The target is a bacterial HNH endonuclease.

Target sequence: MSKHRRKIPDEIRRRVADLADHRCSYCRSPEIVGIPMLTDHIIPLSAGGSSDIDNLCLACYRCNEFKWARQESHDPLTGASAALFRPRVHVWAEHFVWNRDGLRIMGLTACGRATVEVLHLNDLRLIQARRIWMLVGLHPPLE

Starting binder: QRRASAENMSYEEFDERFDRQLQFLIDVLSALRAAKRINGGGSSAVFRAILERYLKKAESFDKDEFPKLAALLKMLLAQLDAEQ

The two are predicted to dock like this:
């Protein structure tokens, strides 16, 4: 519970953003459009997660807020317990795909579906934002 | 409950910032679309003037509040130049 150990050096923050190609690790929103981004712990400090770079990811303020300290939830399709998507550990394309128009994230696995639900990855305002970002050539992300 | 952000901003303050930034982009695109309708498909000179006007407006904002918007508008201006 050390507030000192939560402070992440600016150099590490920059490297985390670079590793994420300057996009949120969950919703893939681009940093350049001005959506606020945070350096987030993949395994939260409250659950014993480290502040080493391998436990850090870039996450937008929405995904950080909705994820909170959760590491699992329930698959809305089957009701089964499922781990939430773990950046740097799981491969995004194995759990998610953009729908045909590029505006909605579809979960491919129990992990993906649980993550879409818990993090509200298809919130209507975010869908509207993605349409605007497409018009300026920043959405969807390249594979 | 909530984790403190690196900037000590609340979720609500981040959310307001996102709304303003999104609205700014909507305003830019609306101006370009209006110019396209009036000019029968638009001219690069008119689009450039619009983008430069909004770039000046973005540069007048607190750089911490809109840190990336000026860079985005410069990217759009560069794309316009490449299409000529």

Every structure and outcome here is computed, and none rests on a binding measurement.

## Step 1

Problem: What do Q1L, D19N and L22F do? Binder Gln1 grazes target Trp68, Asp19 forms a salt bridge with target Arg125, and Leu22 rests on target Ala129 and Ile132.

Solution: Predicted binding is far weaker, so the starting design stays. No reliable pose emerges. Asparagine lacks the charge that attracts arginine, and phenylalanine may crowd the target helix.

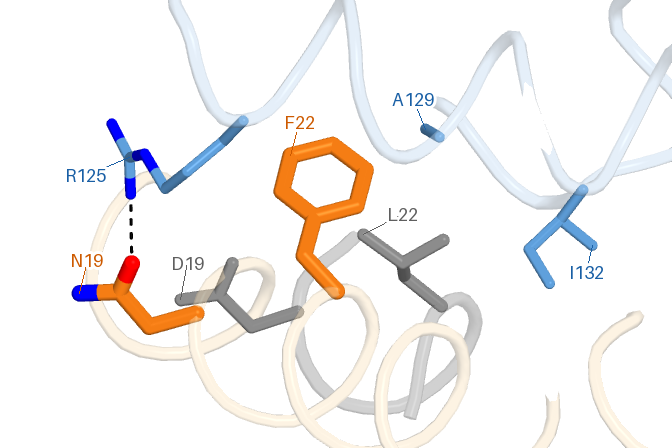
L22F and D19N near target Arg125, Ala129 and Ile132, with old side chains gray, new ones orange and target residues blue. Throughout, dashed lines are the polar contacts of just the one model drawn; the text counts only contacts that most of the models share.

## Step 2

Problem: How do R3K, L72A and L76D fare? Binder Arg3 has no lasting contact, Leu72 brushes target Ile32, Val33 and Leu138, and Leu76 brushes target Val136.

Solution: The variant is much less likely to bind, by the model, and is dropped. Its placement is uncertain. Shrinking one leucine and charging another may spoil helix 4's hydrophobic face.

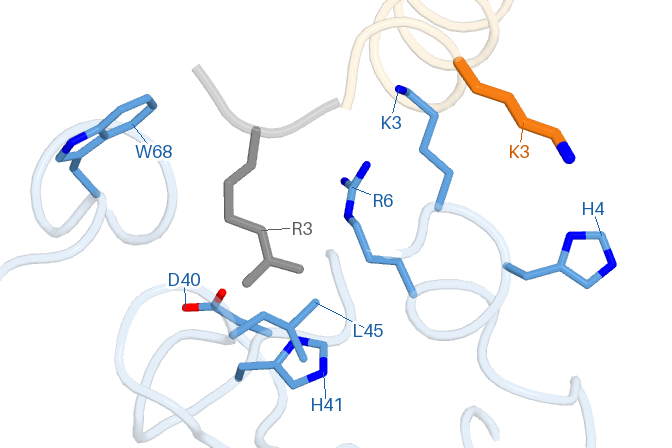
R3K near target His4, Arg6 and Trp68, with the two designs superimposed.

## Step 3

Problem: What follows from Q1R, Y11R and Q79N? Binder Gln1 skims target Trp68, Tyr11 lies against target Tyr61, Arg62 and Glu65, and Gln79 has no regular partner.

Solution: These mutations are expected to hurt badly and are discarded. The model settles on no pose. Losing Tyr11's broad ring is a plausible cause, though it is not tested alone.

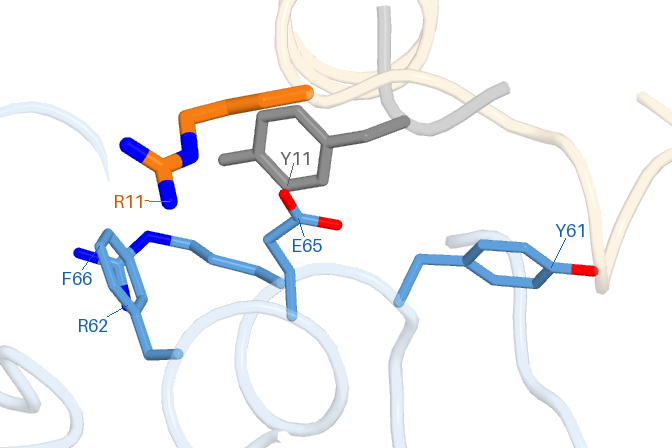
Y11R beside target Tyr61, Arg62, Glu65 and Phe66.

## Step 4

Problem: What about Q21V, D64E and L72M? Binder Gln21 sits on target Gly34, Asp64 has no stable contact, and Leu72 lightly touches target Ile32, Val33 and Leu138.

Solution: Predicted binding is stronger, making this the best design so far. Met72 settles against target Val33 and Val136, while Val21 only grazes Gly34 and Glu64 stays free. Binder Leu22 and Met75 gain contacts, although Arg2 loses its salt bridge. Flexible methionine may fill the hydrophobic patch better, but the credit is shared.

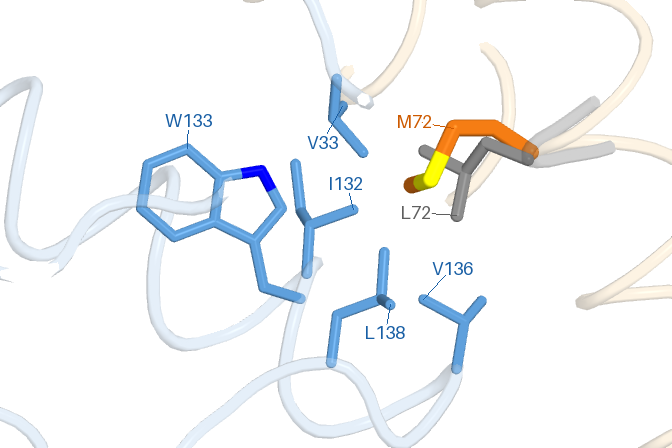
L72M among target Val33, Val136 and Leu138.

## Step 5

Problem: What comes of F14M, D19Y and L22A? Binder Phe14 covers target Pro36, Leu38 and Tyr61, Asp19 pairs with target Arg125, and Leu22 meets target Arg125, Gln128 and Ala129.

Solution: The model makes binding much less likely, and the variant is set aside. Met14 misses Leu38, Tyr19 touches Arg125 without a salt bridge, and Ala22 hardly reaches the target. Thinner packing and lost charge pairing probably add up.

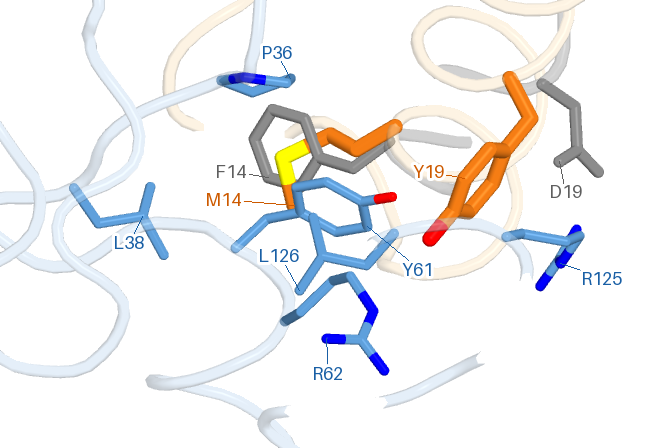
F14M and D19Y with target Pro36, Leu38, Tyr61 and Arg125.

## Step 6

Problem: How does the binder take D19E, L25M and M75F? Its Asp19 pairs with target Arg125, Leu25 leans on target Ile132, and Met75 contacts target Val136 and Leu138.

Solution: Predicted binding is much weaker, so none is kept. There is no dependable pose to inspect. Each mutation preserves charge or hydrophobicity, so shape may be the trouble, perhaps phenylalanine's rigid ring.

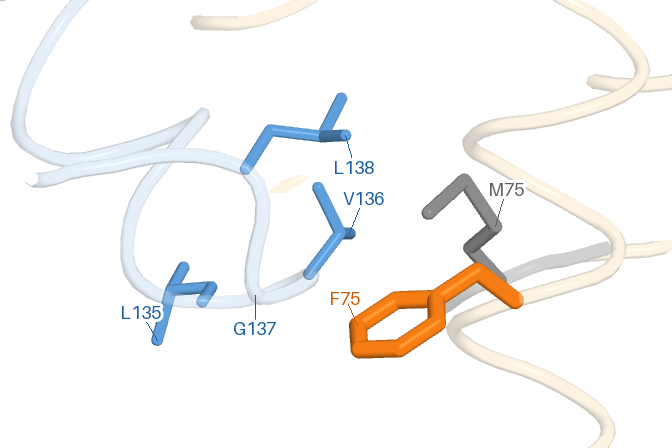
M75F near target Leu135, Val136 and Leu138, with the two designs superimposed.

## Step 7

Problem: What is the effect of N8D, Y11K and K68H? Binder Asn8 makes no steady contact, Tyr11 rests on target Tyr61, Arg62 and Glu65, and Lys68 lies along target Ile32.

Solution: The set is expected to hurt greatly and is rejected. No convincing complex forms. Lysine may replace Tyr11's flat surface poorly, and histidine may lack Lys68's reach.

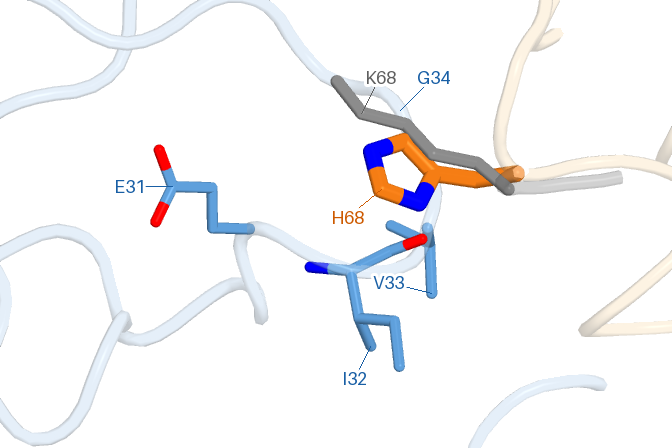
K68H beside target Glu31, Ile32, Val33 and Gly34.

## Step 8

Problem: What does D15E do alone? Binder Asp15 touches and hydrogen-bonds to target Tyr61 and forms a salt bridge with target Arg125.

Solution: Predicted binding is far weaker, and Asp15 stays. Glu15 keeps the salt bridge but leaves Tyr61, while binder Phe14, Phe18 and Asp19 also lose contacts. In this sequence, the extra carbon seems to unsettle the surrounding packing.

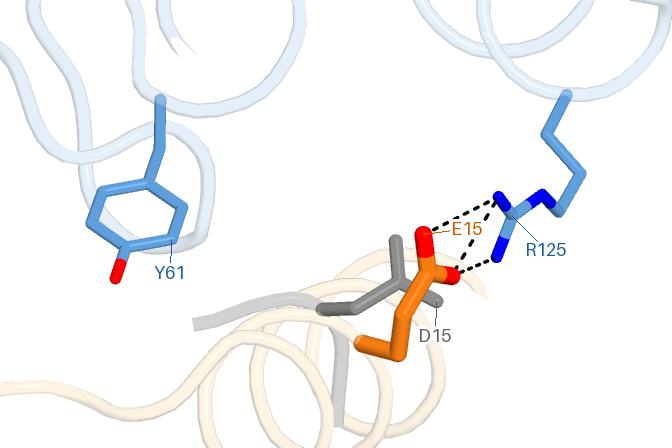
D15E with target Tyr61 and Arg125.

## Step 9

Problem: Where do Y11R, F14Y and L22I lead? Binder Tyr11 contacts target Tyr61, Arg62 and Glu65; Phe14, target Pro36, Leu38 and Tyr61; and Leu22, target Arg125, Gln128 and Ala129.

Solution: By the model, this variant is far less likely to bind, so it is dropped. The binder shifts. Arg11 forms a salt bridge with Glu65, Tyr14 trades Leu38 for Arg62, and Ile22 keeps only Ala129. Binder positions 11, 15 and 18 all leave target Tyr61, which probably outweighs the new charge pair.

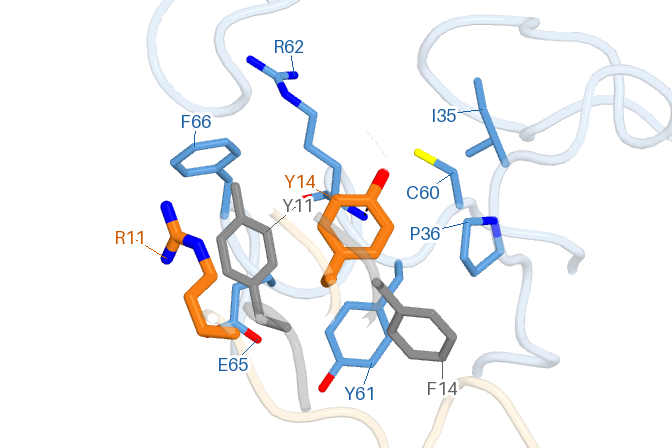
F14Y and Y11R around target Pro36, Tyr61, Arg62 and Glu65.

## Step 10

Problem: What happens with D19K, L29E and L76E? Binder Asp19 pairs with target Arg125, Leu29 touches target Ile132 and Leu135, and Leu76 touches target Val136.

Solution: The mutations are expected to hurt severely and are not retained. The pose is unresolved. Lysine would repel Arg125, and both glutamates would press charge against hydrophobic side chains.

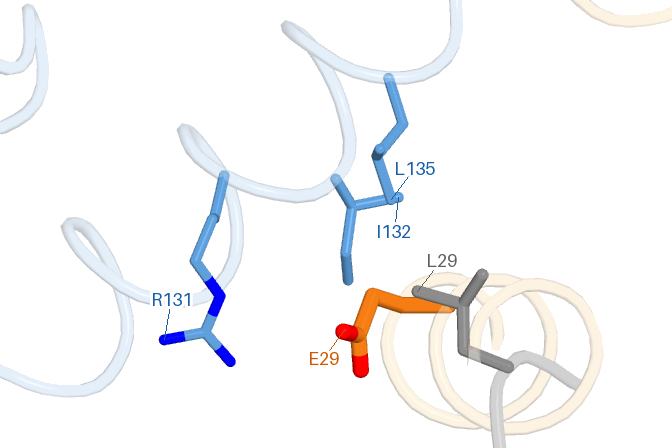
L29E near target Arg131, Ile132 and Leu135.

## Step 11

Problem: How does D15E fare alongside L29I and E52A? Binder Asp15 links target Tyr61 and Arg125, Leu29 lies on target Ile132 and Leu135, and Glu52 has no consistent partner.

Solution: The variant is more likely to bind, by the model, and becomes the best design so far. Glu15 holds both the hydrogen bond and the salt bridge and also lies along Arg125. Ile29 keeps leucine's partners, and Ala52 stays off the target. Since D15E alone was predicted to hurt, its companions seem to matter, though the contacts do not show how.

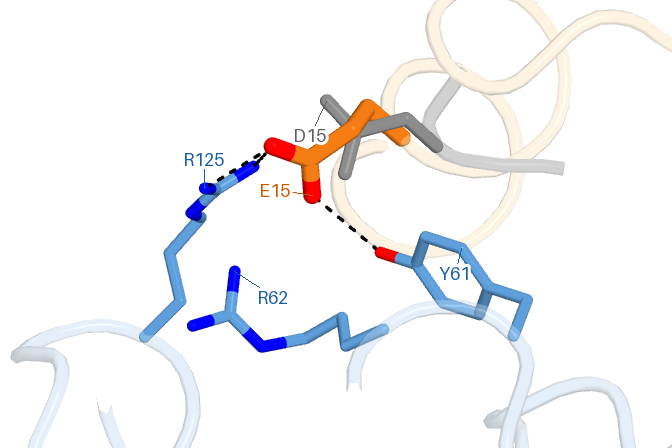
D15E with target Tyr61, Arg62 and Arg125.

## Step 12

Problem: What do E15W, V21H and M75V bring? Binder Glu15 links target Tyr61 and Arg125, Val21 sits on target Gly34, and Met75 reaches target Val136 and Leu138.

Solution: Predicted binding is much weaker, and all are discarded. In a shifted pose, Trp15 lies against target Arg62, Asp123 and Arg125, His21 hydrogen-bonds to Gly34's backbone, and Val75 moves to target Ile32. These contacts apparently cannot replace Glu15's polar bonds and methionine's reach.

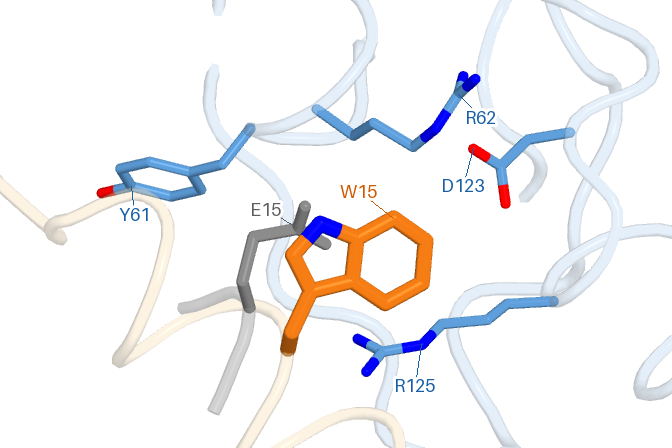
E15W among target Tyr61, Arg62, Asp123 and Arg125.

## Step 13

Problem: What does N8D do alone? Binder Asn8, in helix 1, has no lasting target contact.

Solution: Predicted binding is about the same, and Asn8 stays. Aspartate finds no partner either, which suggests that Y11K, K68H or both drove the loss in step 7.

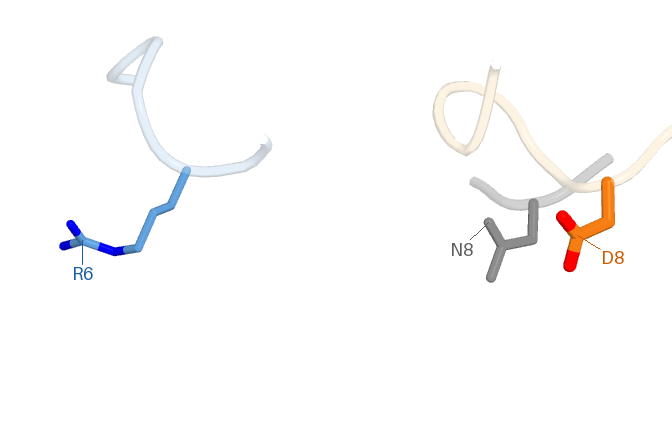
N8D near target Arg6.

## Step 14

Problem: What results from Y11F, F18I and L25N? Binder Tyr11 contacts target Tyr61, Arg62, Glu65 and Phe66; Phe18, target Gly34, Ile35, Tyr61, Arg125 and Ala129; and Leu25, target Ile132.

Solution: Binding becomes far less likely, by the model, so the variant is abandoned. It has no trustworthy pose. Isoleucine probably cannot fill Phe18's central pocket, and polar asparagine suits Ile132 poorly. The role of Tyr11's hydroxyl remains unknown.

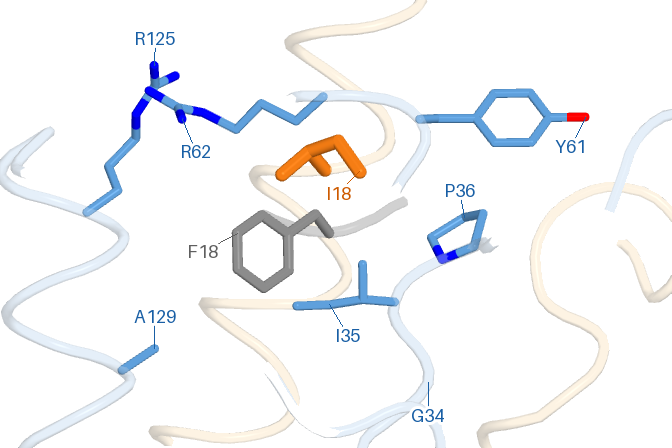
F18I amid target Gly34, Ile35, Tyr61, Arg125 and Ala129.

## Step 15

Problem: What does Q79K change? Binder Gln79, in helix 4, now rests on target Leu135.

Solution: It is expected to make little difference, and Gln79 remains. Lys79 touches target Val136 instead, probably exchanging one modest contact for another.

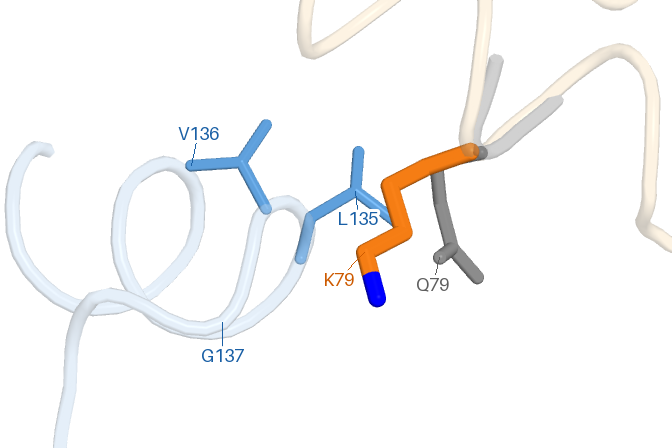
Q79K beside target Leu135, Val136 and Gly137.

## Step 16

Problem: How does A6I fare? Binder Ala6, in helix 1, makes no regular contact with the target.

Solution: This mutation is expected to help, and it joins the best design so far. Ile6 reaches target Pro36, Leu38 and Tyr61, and binder Phe14 gains target Ile35. The larger branched side chain likely covers hydrophobic surface that alanine could not reach.

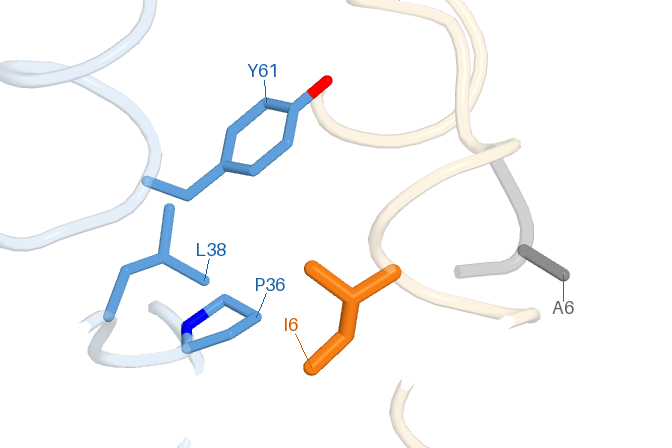
A6I with target Pro36, Leu38 and Tyr61.

## Step 17

Problem: What do E15Q, D19E and Q79N do together? Binder Glu15 and Asp19 both form salt bridges with target Arg125, and Gln79 touches target Leu135.

Solution: Predicted binding is far weaker, and none is adopted. Gln15 loses hold of the target, whereas Glu19 keeps its salt bridge and Asn79 hydrogen-bonds to Leu135's backbone. The missing charge at position 15 is the likeliest cause, though it is not isolated.

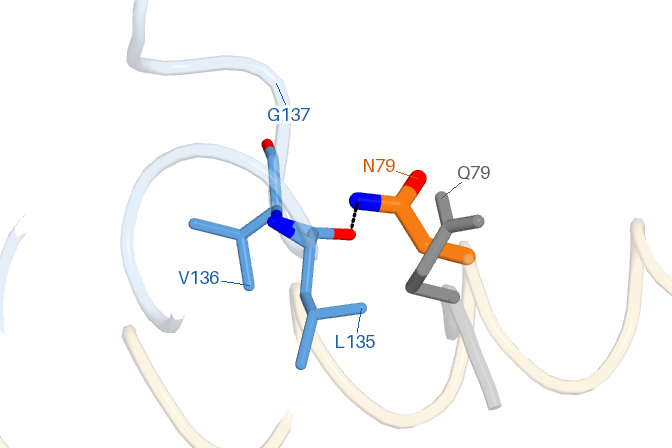
Q79N beside target Leu135, Val136 and Gly137.

## What the target wants

The best design overall comes from step 16 and carries A6I, D15E, Q21V, L29I, E52A, D64E and L72M. Its pose is confident, and its predicted binding is far stronger than the starting design's.

Final binder: QRRASIENMSYEEFEERFDRVLQFLIDVISALRAAKRINGGGSSAVFRAILARYLKKAESFDKEEFPKLAAMLKMLLAQLDAEQ

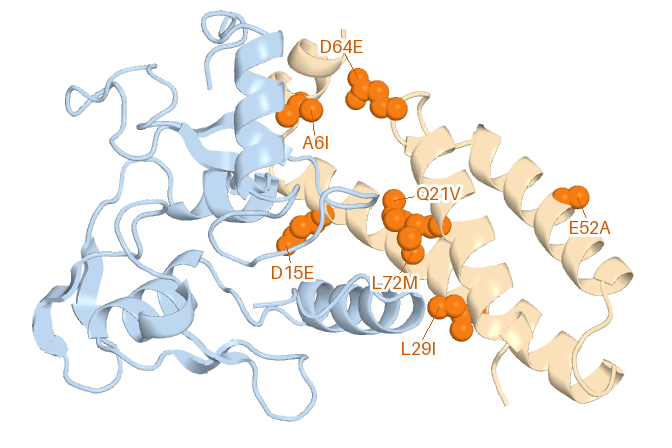
The final complex, with the target pale blue, the binder pale orange and mutated side chains as orange spheres.

The predictions favor a broad hydrophobic face with an acidic anchor. Binder helix 2 carries most of it: aromatic rings at 11 and 14 around target Tyr61, and another at 18 between target Ile35 and Arg125. Isoleucine at binder position 6 extends the cover over target Pro36, Leu38 and Tyr61.

Target Arg125 favors acids at binder positions 15 and 19, with the preferred length at 15 depending on the rest of the sequence. Binder Leu22, Leu25 and Ile29 supply aliphatic packing along target Ala129, Ile132 and Leu135. On binder helix 4, Met72, Met75 and Leu76 suit the patch around target Ile32, Val136 and Leu138.

The predictions disfavor charging or shrinking these hydrophobic residues, putting a basic side chain at binder position 11, and removing either acid, although that evidence comes from combined mutations. Binder positions 8 and 79 appear more tolerant.